Recognition of an Acinetobacter excinuclease ATPase subunit by a nanobody

Target, the excinuclease ATPase subunit from Acinetobacter: MSIKQLFLATVLTAGFAASVQAADTVHNLDFKAAVDRAVADGTLDGTVKFYLKGTKSGGKVLEQDIVTNQKTNGFGKSAEKSCDWVLRSALIQLDKAAKARGANAVTNIVSYFKKNESQNSTTYQCYKGMAVASVALKGDIVKF

Starting nanobody, numbered sequentially along the chain: EVQLVESGGGLVQAGGSLRLSCVASGITLGNGEVAWYRQPPGNERDWVATILAVLTDYADSVKGRFTVSRDNAKNTLYLQMNSLEPEDTATYYCWDQFNDIWGQGTLVTVSS

This is the structural model for those sequences.
Amino acid sequence: MSIKQLFLATVLTAGFAASVQAADTVHNLDFKAAVDRAVADGTLDGTVKFYLKGTKSGGKVLEQDIVTNQKTNGFGKSAEKSCDWVLRSALIQLDKAAKARGANAVTNIVSYFKKNESQNSTTYQCYKGMAVASVALKGDIVKF
Amino acid sequence: EVQLVESGGGLVQAGGSLRLSCVASGITLGNGEVAWYRQPPGNERDWVATILAVLTDYADSVKGRFTVSRDNAKNTLYLQMNSLEPEDTATYYCWDQFNDIWGQGTLVTVSS
């Protein structure tokens, strides 16, 4: 067995220290209220509408299963503040994706943390640790 | 072809002001999340300020003295630095968080 293989195995084992995970808290937060705040302050222009899975049917599906994963600095911040920030980042990405395809909606939105769907008709999930808040969403690009 | 280029650094006396610019090419900054970081000599890179759409956030050490803004028509991020202190001496970098692209940096030296 070559010396290179032994060093590579040692380097991969050293990555164990980077896997120490502080327990994140899961926050289920009002999706519509967050979208409405983002439109009201100009973060979003309101031309793309966002719908959680189960709340809007129909339209022409232009692309399915678009995923966004966003993180932000959560250090010294409440879950409410940091989760609202990171949701806006996720919504901006979905808004951009919809507009790039000539669409006006994102439907069937679910929380998609670690590729696990979590469906709720009123809330989104935000994971808040000491240093990081994160949101993962999946949805369909739709034109009505 | 995709790059961020910072400018506006230089030597300034304590109490002075500078405005840094970060011009993007090959990508559009838009309403995305873009930040300023700085690296003091012999130290690690520290977060300074972030802009996301209309929202801004600042490190405590610069709050009230620095203002981040962007001009989408020029595809440019700005950092207005007022009431500069010697501790603000650093190389300043911009970062496009969505595309994970860093600029080359611009040196700011604040003399006492």

All structures and effects on binding are computed estimates, untested by experiment.

With p.Leu52Phe and p.Phe98Ala included, the nanobody is predicted to fall far short of the starting design, the initial running best. Leu52 in CDR2 lies against target Trp85, Ser89 and Ile92, while Phe98 in CDR3 meets target Gln93. The mutant yields no reliable model of the complex. A ring may crowd the first site, or alanine leave the second underfilled.

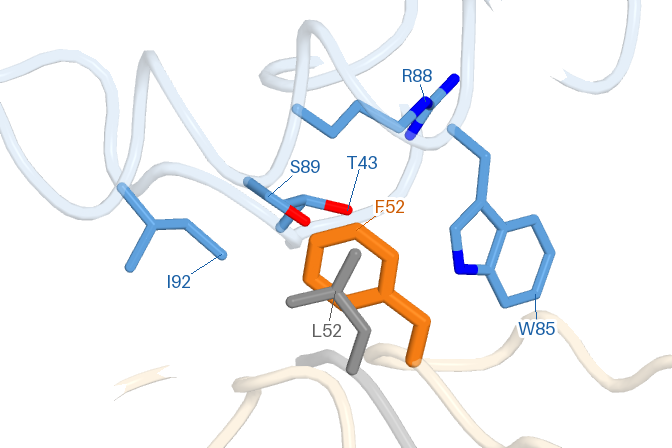
Mutation p.Leu52Phe near target Trp85, Ser89 and Ile92, with the old side chain gray, the new one orange and target residues blue. Only one of the repeated predictions is pictured each time, with dashes for its possible hydrogen bonds; the discussion ignores those that don't recur across predictions.

Should p.Asn31Leu, p.Leu55Pro and p.Thr56Lys be made, recognition is expected to deteriorate sharply. Asn31 in CDR1 and Thr56 in CDR2 only graze the target, but Leu55 rests on its Trp85 and Arg88. No dependable pose emerges. Proline could sacrifice that packing and distort the loop, although the three effects are inseparable.

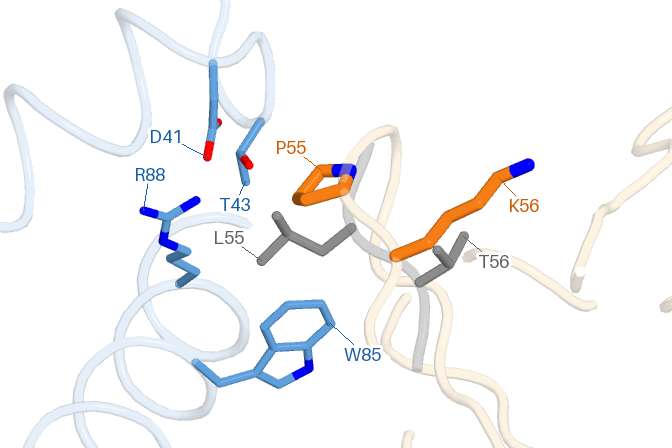
Mutations p.Leu55Pro and p.Thr56Lys near target Trp85 and Arg88.

Predicted binding by the p.Asp57Trp mutant trails the running best badly. Asp57 in CDR2 forms a salt bridge with target Lys77 and touches Trp85. The mutant cannot be placed with confidence, plausibly because a bulky, neutral indole cannot replace the charge pairing.

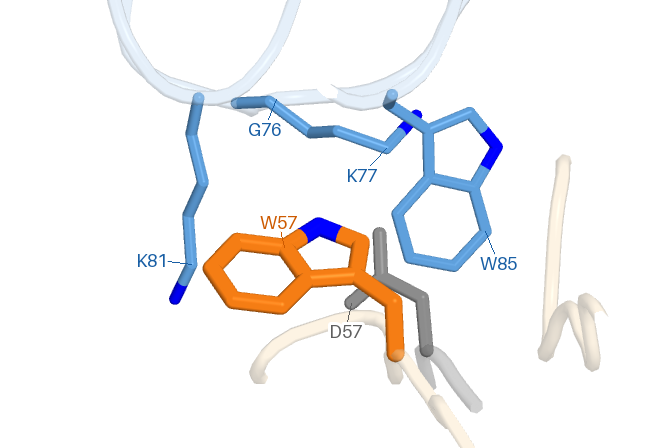
Mutation p.Asp57Trp near target Lys77, Lys81 and Trp85.

Carrying p.Leu55Ser and p.Phe98Tyr, the binder is expected to underperform the running best by a wide margin. Its pose is uncertain. Serine offers little nonpolar surface to target Trp85 and Arg88, and tyrosine adds a hydroxyl to the ring that met Gln93; either might be responsible.

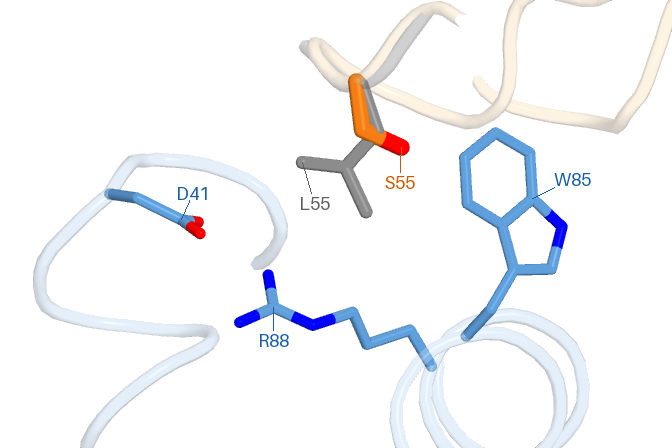
Mutation p.Leu55Ser, overlaid on the earlier design's pose, near target Trp85 and Arg88.

If p.Leu55Glu is made alone, modeled recognition deteriorates severely, leaving no credible pose. Glutamate might in principle pair with target Arg88. The result suggests that leucine's nonpolar contact with the arginine and with Trp85 matters more than an opposite charge.

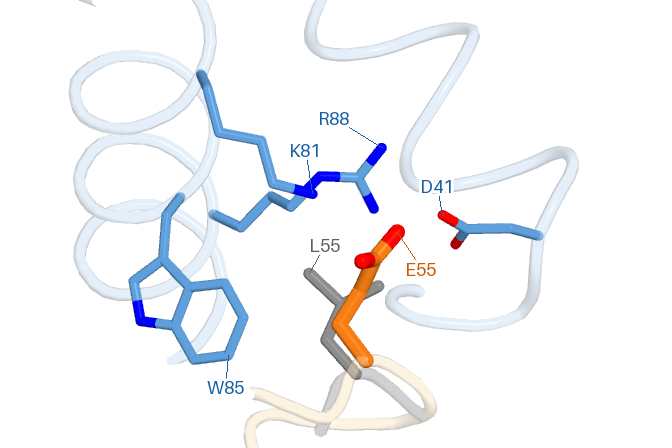
Mutation p.Leu55Glu near target Trp85 and Arg88.

Computed binding by the mutant with p.Leu52Ala and p.Leu55Trp lags far behind the running best. Both leucines pack against target Trp85, and without them the model settles on no clear arrangement. Shrinking one and enlarging the other probably spoils the fit, even though both stay hydrophobic.

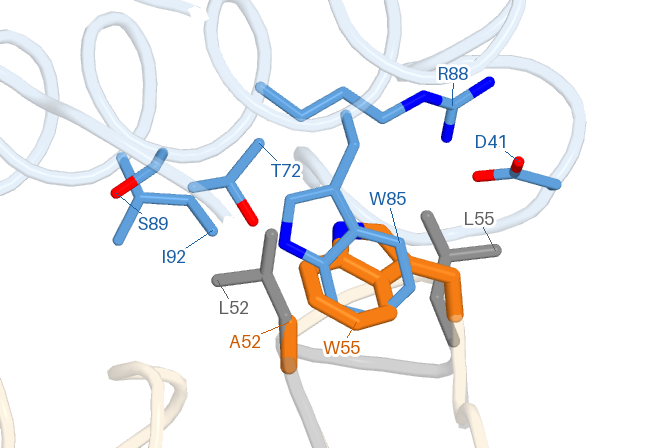
Mutations p.Leu52Ala and p.Leu55Trp, overlaid on the earlier design's pose, near target Trp85, Arg88 and Ile92.

As long as p.Asn31Asp, p.Glu33Met and p.Phe98Pro are included, the nanobody is predicted to outbind the running best. In CDR1, Glu33's hydrogen bond to target Trp85 gives way to methionine packing on Thr72, Trp85 and Ser89. Pro98 keeps the contact with target Gln93, and Asp31 merely brushes Ile92. The pose shifts: binder Trp47, in the framework, gains target Asn73 and Lys77, and binder Trp95 gains Lys71, while binder Val54 loosens from Asp41. The broader contact may explain the gain, which belongs to no single mutation. All three are carried forward.

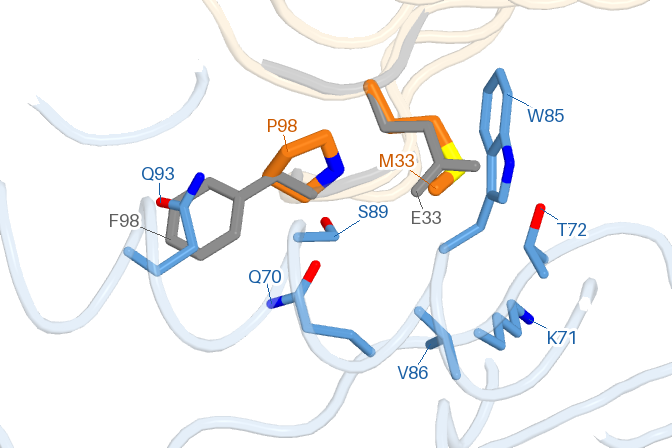
Mutations p.Glu33Met and p.Phe98Pro near target Thr72, Trp85, Ser89 and Gln93, with the old binder overlaid on the new pose.

Should p.Met33Asn follow, predicted recognition improves. In place of methionine's packing, asparagine hydrogen-bonds to target Thr72, Trp85 and the backbone of Lys71. Its short amide both donates and accepts, and these bonds apparently outweigh the loss of a salt bridge between binder Asp100 and target Lys71. This mutant becomes the running best.

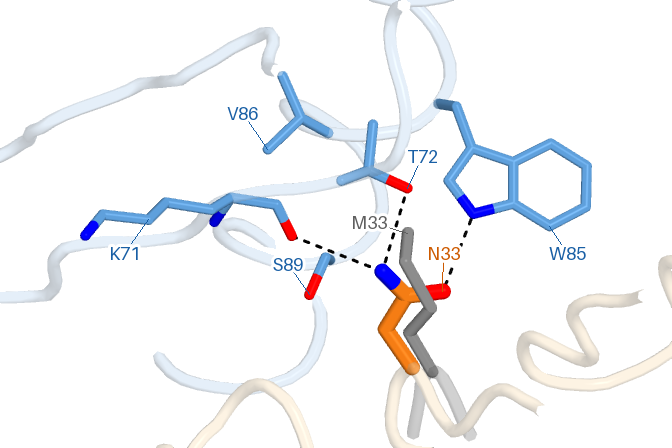
Mutation p.Met33Asn near target Lys71, Thr72 and Trp85.

With p.Asp57Leu and p.Gln97Leu, expected binding trails the running best by a long way. Asp57 now bridges both Lys77 and Lys81 of the target, while Gln97 in CDR3 lies along Gln70 and Lys71 and hydrogen-bonds to the latter's backbone. Leucine side chains can form neither kind of bond, a likely reason that no trustworthy pose is found.

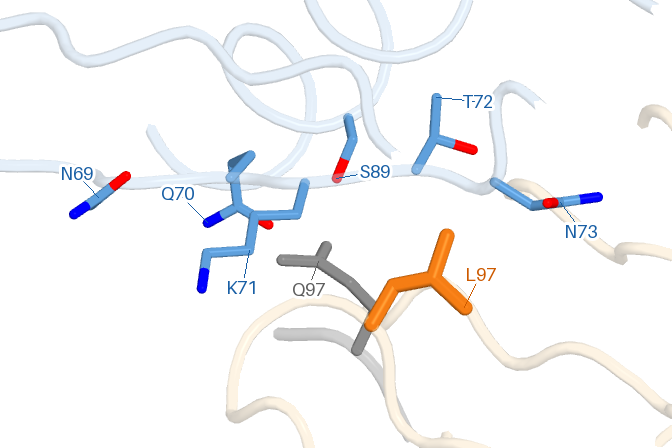
Mutation p.Gln97Leu near target Gln70 and Lys71.

When p.Leu52Ile and p.Pro98Gly are included, the binder is predicted to underperform the running best greatly. Isoleucine retains leucine's target partners, Trp85, Arg88, Ser89 and Ile92. Glycine gives up target Gln93 and only skims Asn69 and Gln70, and binder Gln97 loses its packing on Gln70. The contacts point to a slackened CDR3, though isoleucine's different branching may also cost something.

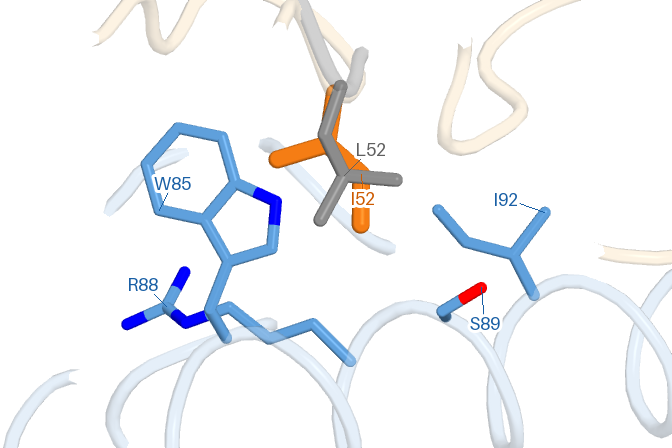
Mutation p.Leu52Ile near target Trp85, Arg88, Ser89 and Ile92.

If p.Thr50Ile is introduced, computed recognition worsens drastically. Thr50 in CDR2 sits against target Trp85, and with isoleucine the docking becomes unreliable. The space may be too tight for a larger side chain, or the hydroxyl may matter.

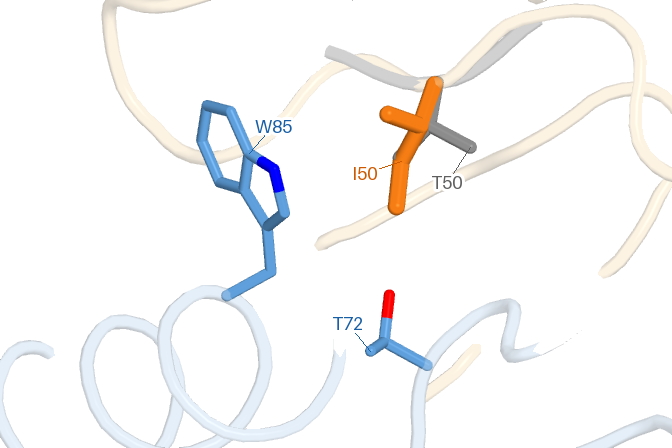
Mutation p.Thr50Ile near target Thr72 and Trp85.

Binding by the mutant with p.Val54Thr and p.Thr56Ile is predicted to surpass that of the running best. Before and after, these CDR2 positions make only glancing contact, 54 with target Asp41 and 56 with Trp85. The contacts do not explain the gain. Both mutations enter the running best.

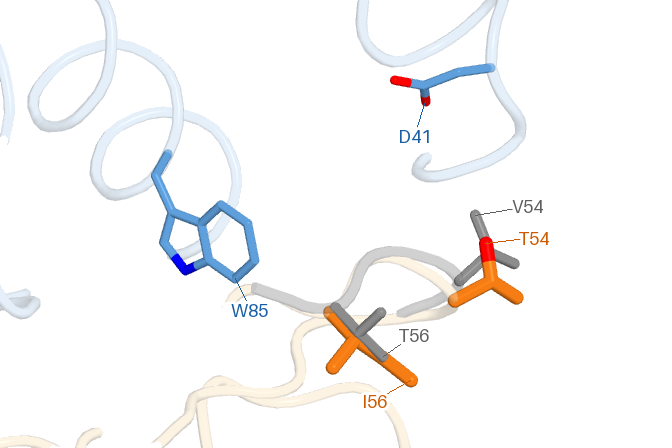
Mutations p.Val54Thr and p.Thr56Ile near target Asp41 and Trp85.

Provided with p.Thr54Ala, p.Leu55Lys and p.Asp57Ala, the nanobody is expected to fall well below the running best, and it has no convincing pose. Thr54 is peripheral, but lysine brings a like charge toward target Arg88, and Ala57 cannot pair with Lys77 or Lys81. Either change could plausibly unseat CDR2.

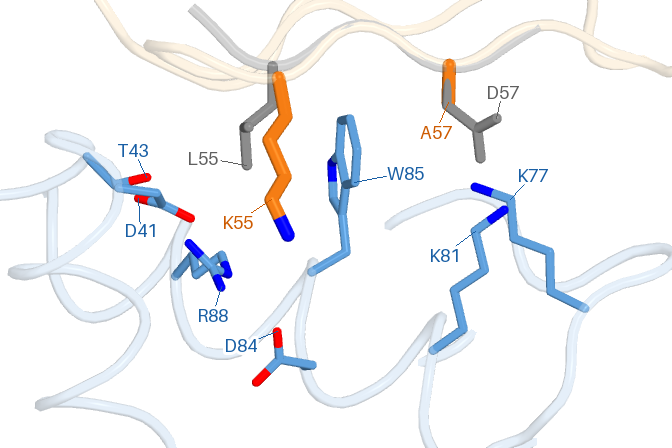
Mutations p.Leu55Lys and p.Asp57Ala, overlaid on the earlier design's pose, near target Lys77, Lys81, Trp85 and Arg88.

Should p.Thr50Val, p.Leu52Gln and p.Asp57Phe be made, modeled recognition declines steeply. All three original residues touch target Trp85. The mutations remove a hydroxyl, put a polar amide at a largely nonpolar contact and delete the charge that pairs with two target lysines. The pose is unresolved, as is each mutation's share.

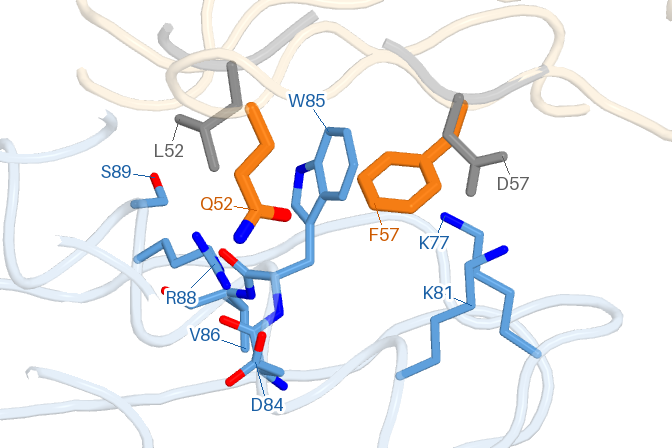
Mutations p.Leu52Gln and p.Asp57Phe, overlaid on the earlier design's pose, near target Lys77, Lys81 and Trp85.

For the mutant with p.Asn33Asp, p.Thr54Val and p.Pro98Asn, predicted binding is much weaker than for the running best. Asp33 keeps the hydrogen bonds to target Thr72 and Trp85 but loses the one to the Lys71 backbone, presumably because a carboxylate cannot donate. Val54 remains marginal. Asn98 adds hydrogen bonds to target Gln70 and Gln93, so new bonds alone do not ensure a better design.

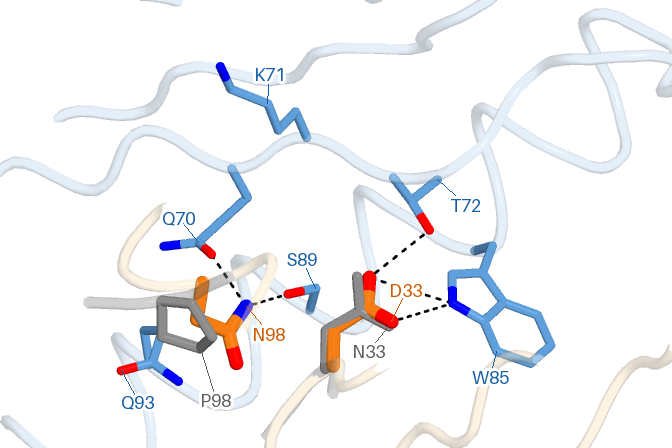
Mutations p.Asn33Asp and p.Pro98Asn near target Gln70, Lys71, Thr72, Trp85 and Gln93.

As long as p.Asn33Asp, p.Leu52Ile and p.Pro98Asp are present, the binder is predicted to lag far behind the running best. No secure pose is obtained. Together they remove a hydrogen-bond donor facing target Lys71, reshape the contact with Trp85 and replace the rigid ring at Gln93 with a charge; the costs may add up.

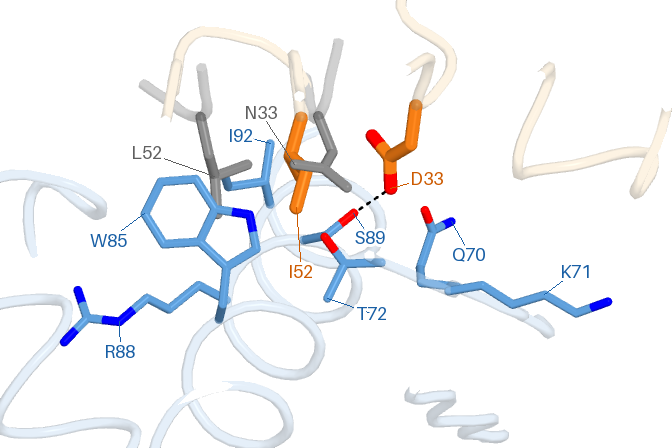
Mutations p.Asn33Asp and p.Leu52Ile near target Lys71, Thr72, Trp85 and Ile92.

If p.Ala53Asn and p.Gln97Glu are made, recognition is expected to suffer heavily, and the modeled placement is doubtful. Ala53 in CDR2 packs against target Thr43, where asparagine may be too large. Glutamate keeps glutamine's shape but lacks the amide that probably donates to the target's Lys71 backbone.

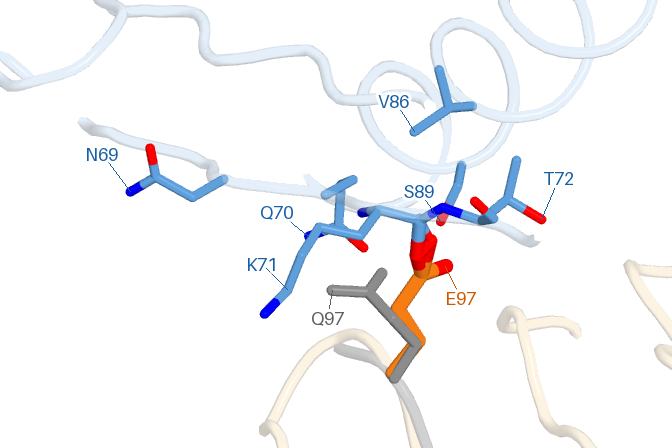
Mutation p.Gln97Glu near target Gln70 and Lys71.

The best design overall carries p.Asn31Asp, p.Glu33Asn, p.Val54Thr, p.Thr56Ile and p.Phe98Pro. Its interface is confidently modeled, and it is predicted to bind far better than the starting nanobody.

Final sequence: EVQLVESGGGLVQAGGSLRLSCVASGITLGDGNVAWYRQPPGNERDWVATILATLIDYADSVKGRFTVSRDNAKNTLYLQMNSLEPEDTATYYCWDQPNDIWGQGTLVTVSS

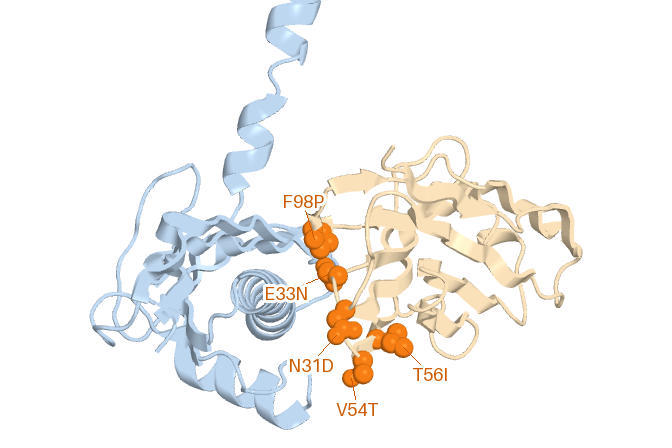
The final complex, with the target pale blue, the binder pale orange and side chains that differ from the start as orange spheres.

The predictions favor a binder that fits closely around the target's helical Trp85, using a small threonine at 50 and leucines at 52 and 55, which also cover Arg88, Ser89 and Ile92. They favor aspartate at 57 for target Lys77 and Lys81, and neutral amides, Asn33 and Gln97, for the strand backbone at Lys71, with Asn33 also bonding to Thr72 and Trp85. Binder Trp47, Ala53 and Pro98 complete the interface at target Asn73 and Lys77, Thr43, and Gln93, respectively.

Single mutations argue against isoleucine at 50, glutamate at 55 and tryptophan at 57. Combined mutations suggest, less firmly, avoiding other replacements for the two leucines or Asp57, acids in place of the two amides, and glycine or polar residues at 98. The lightly contacting positions 31, 54 and 56 appear to leave some room for change.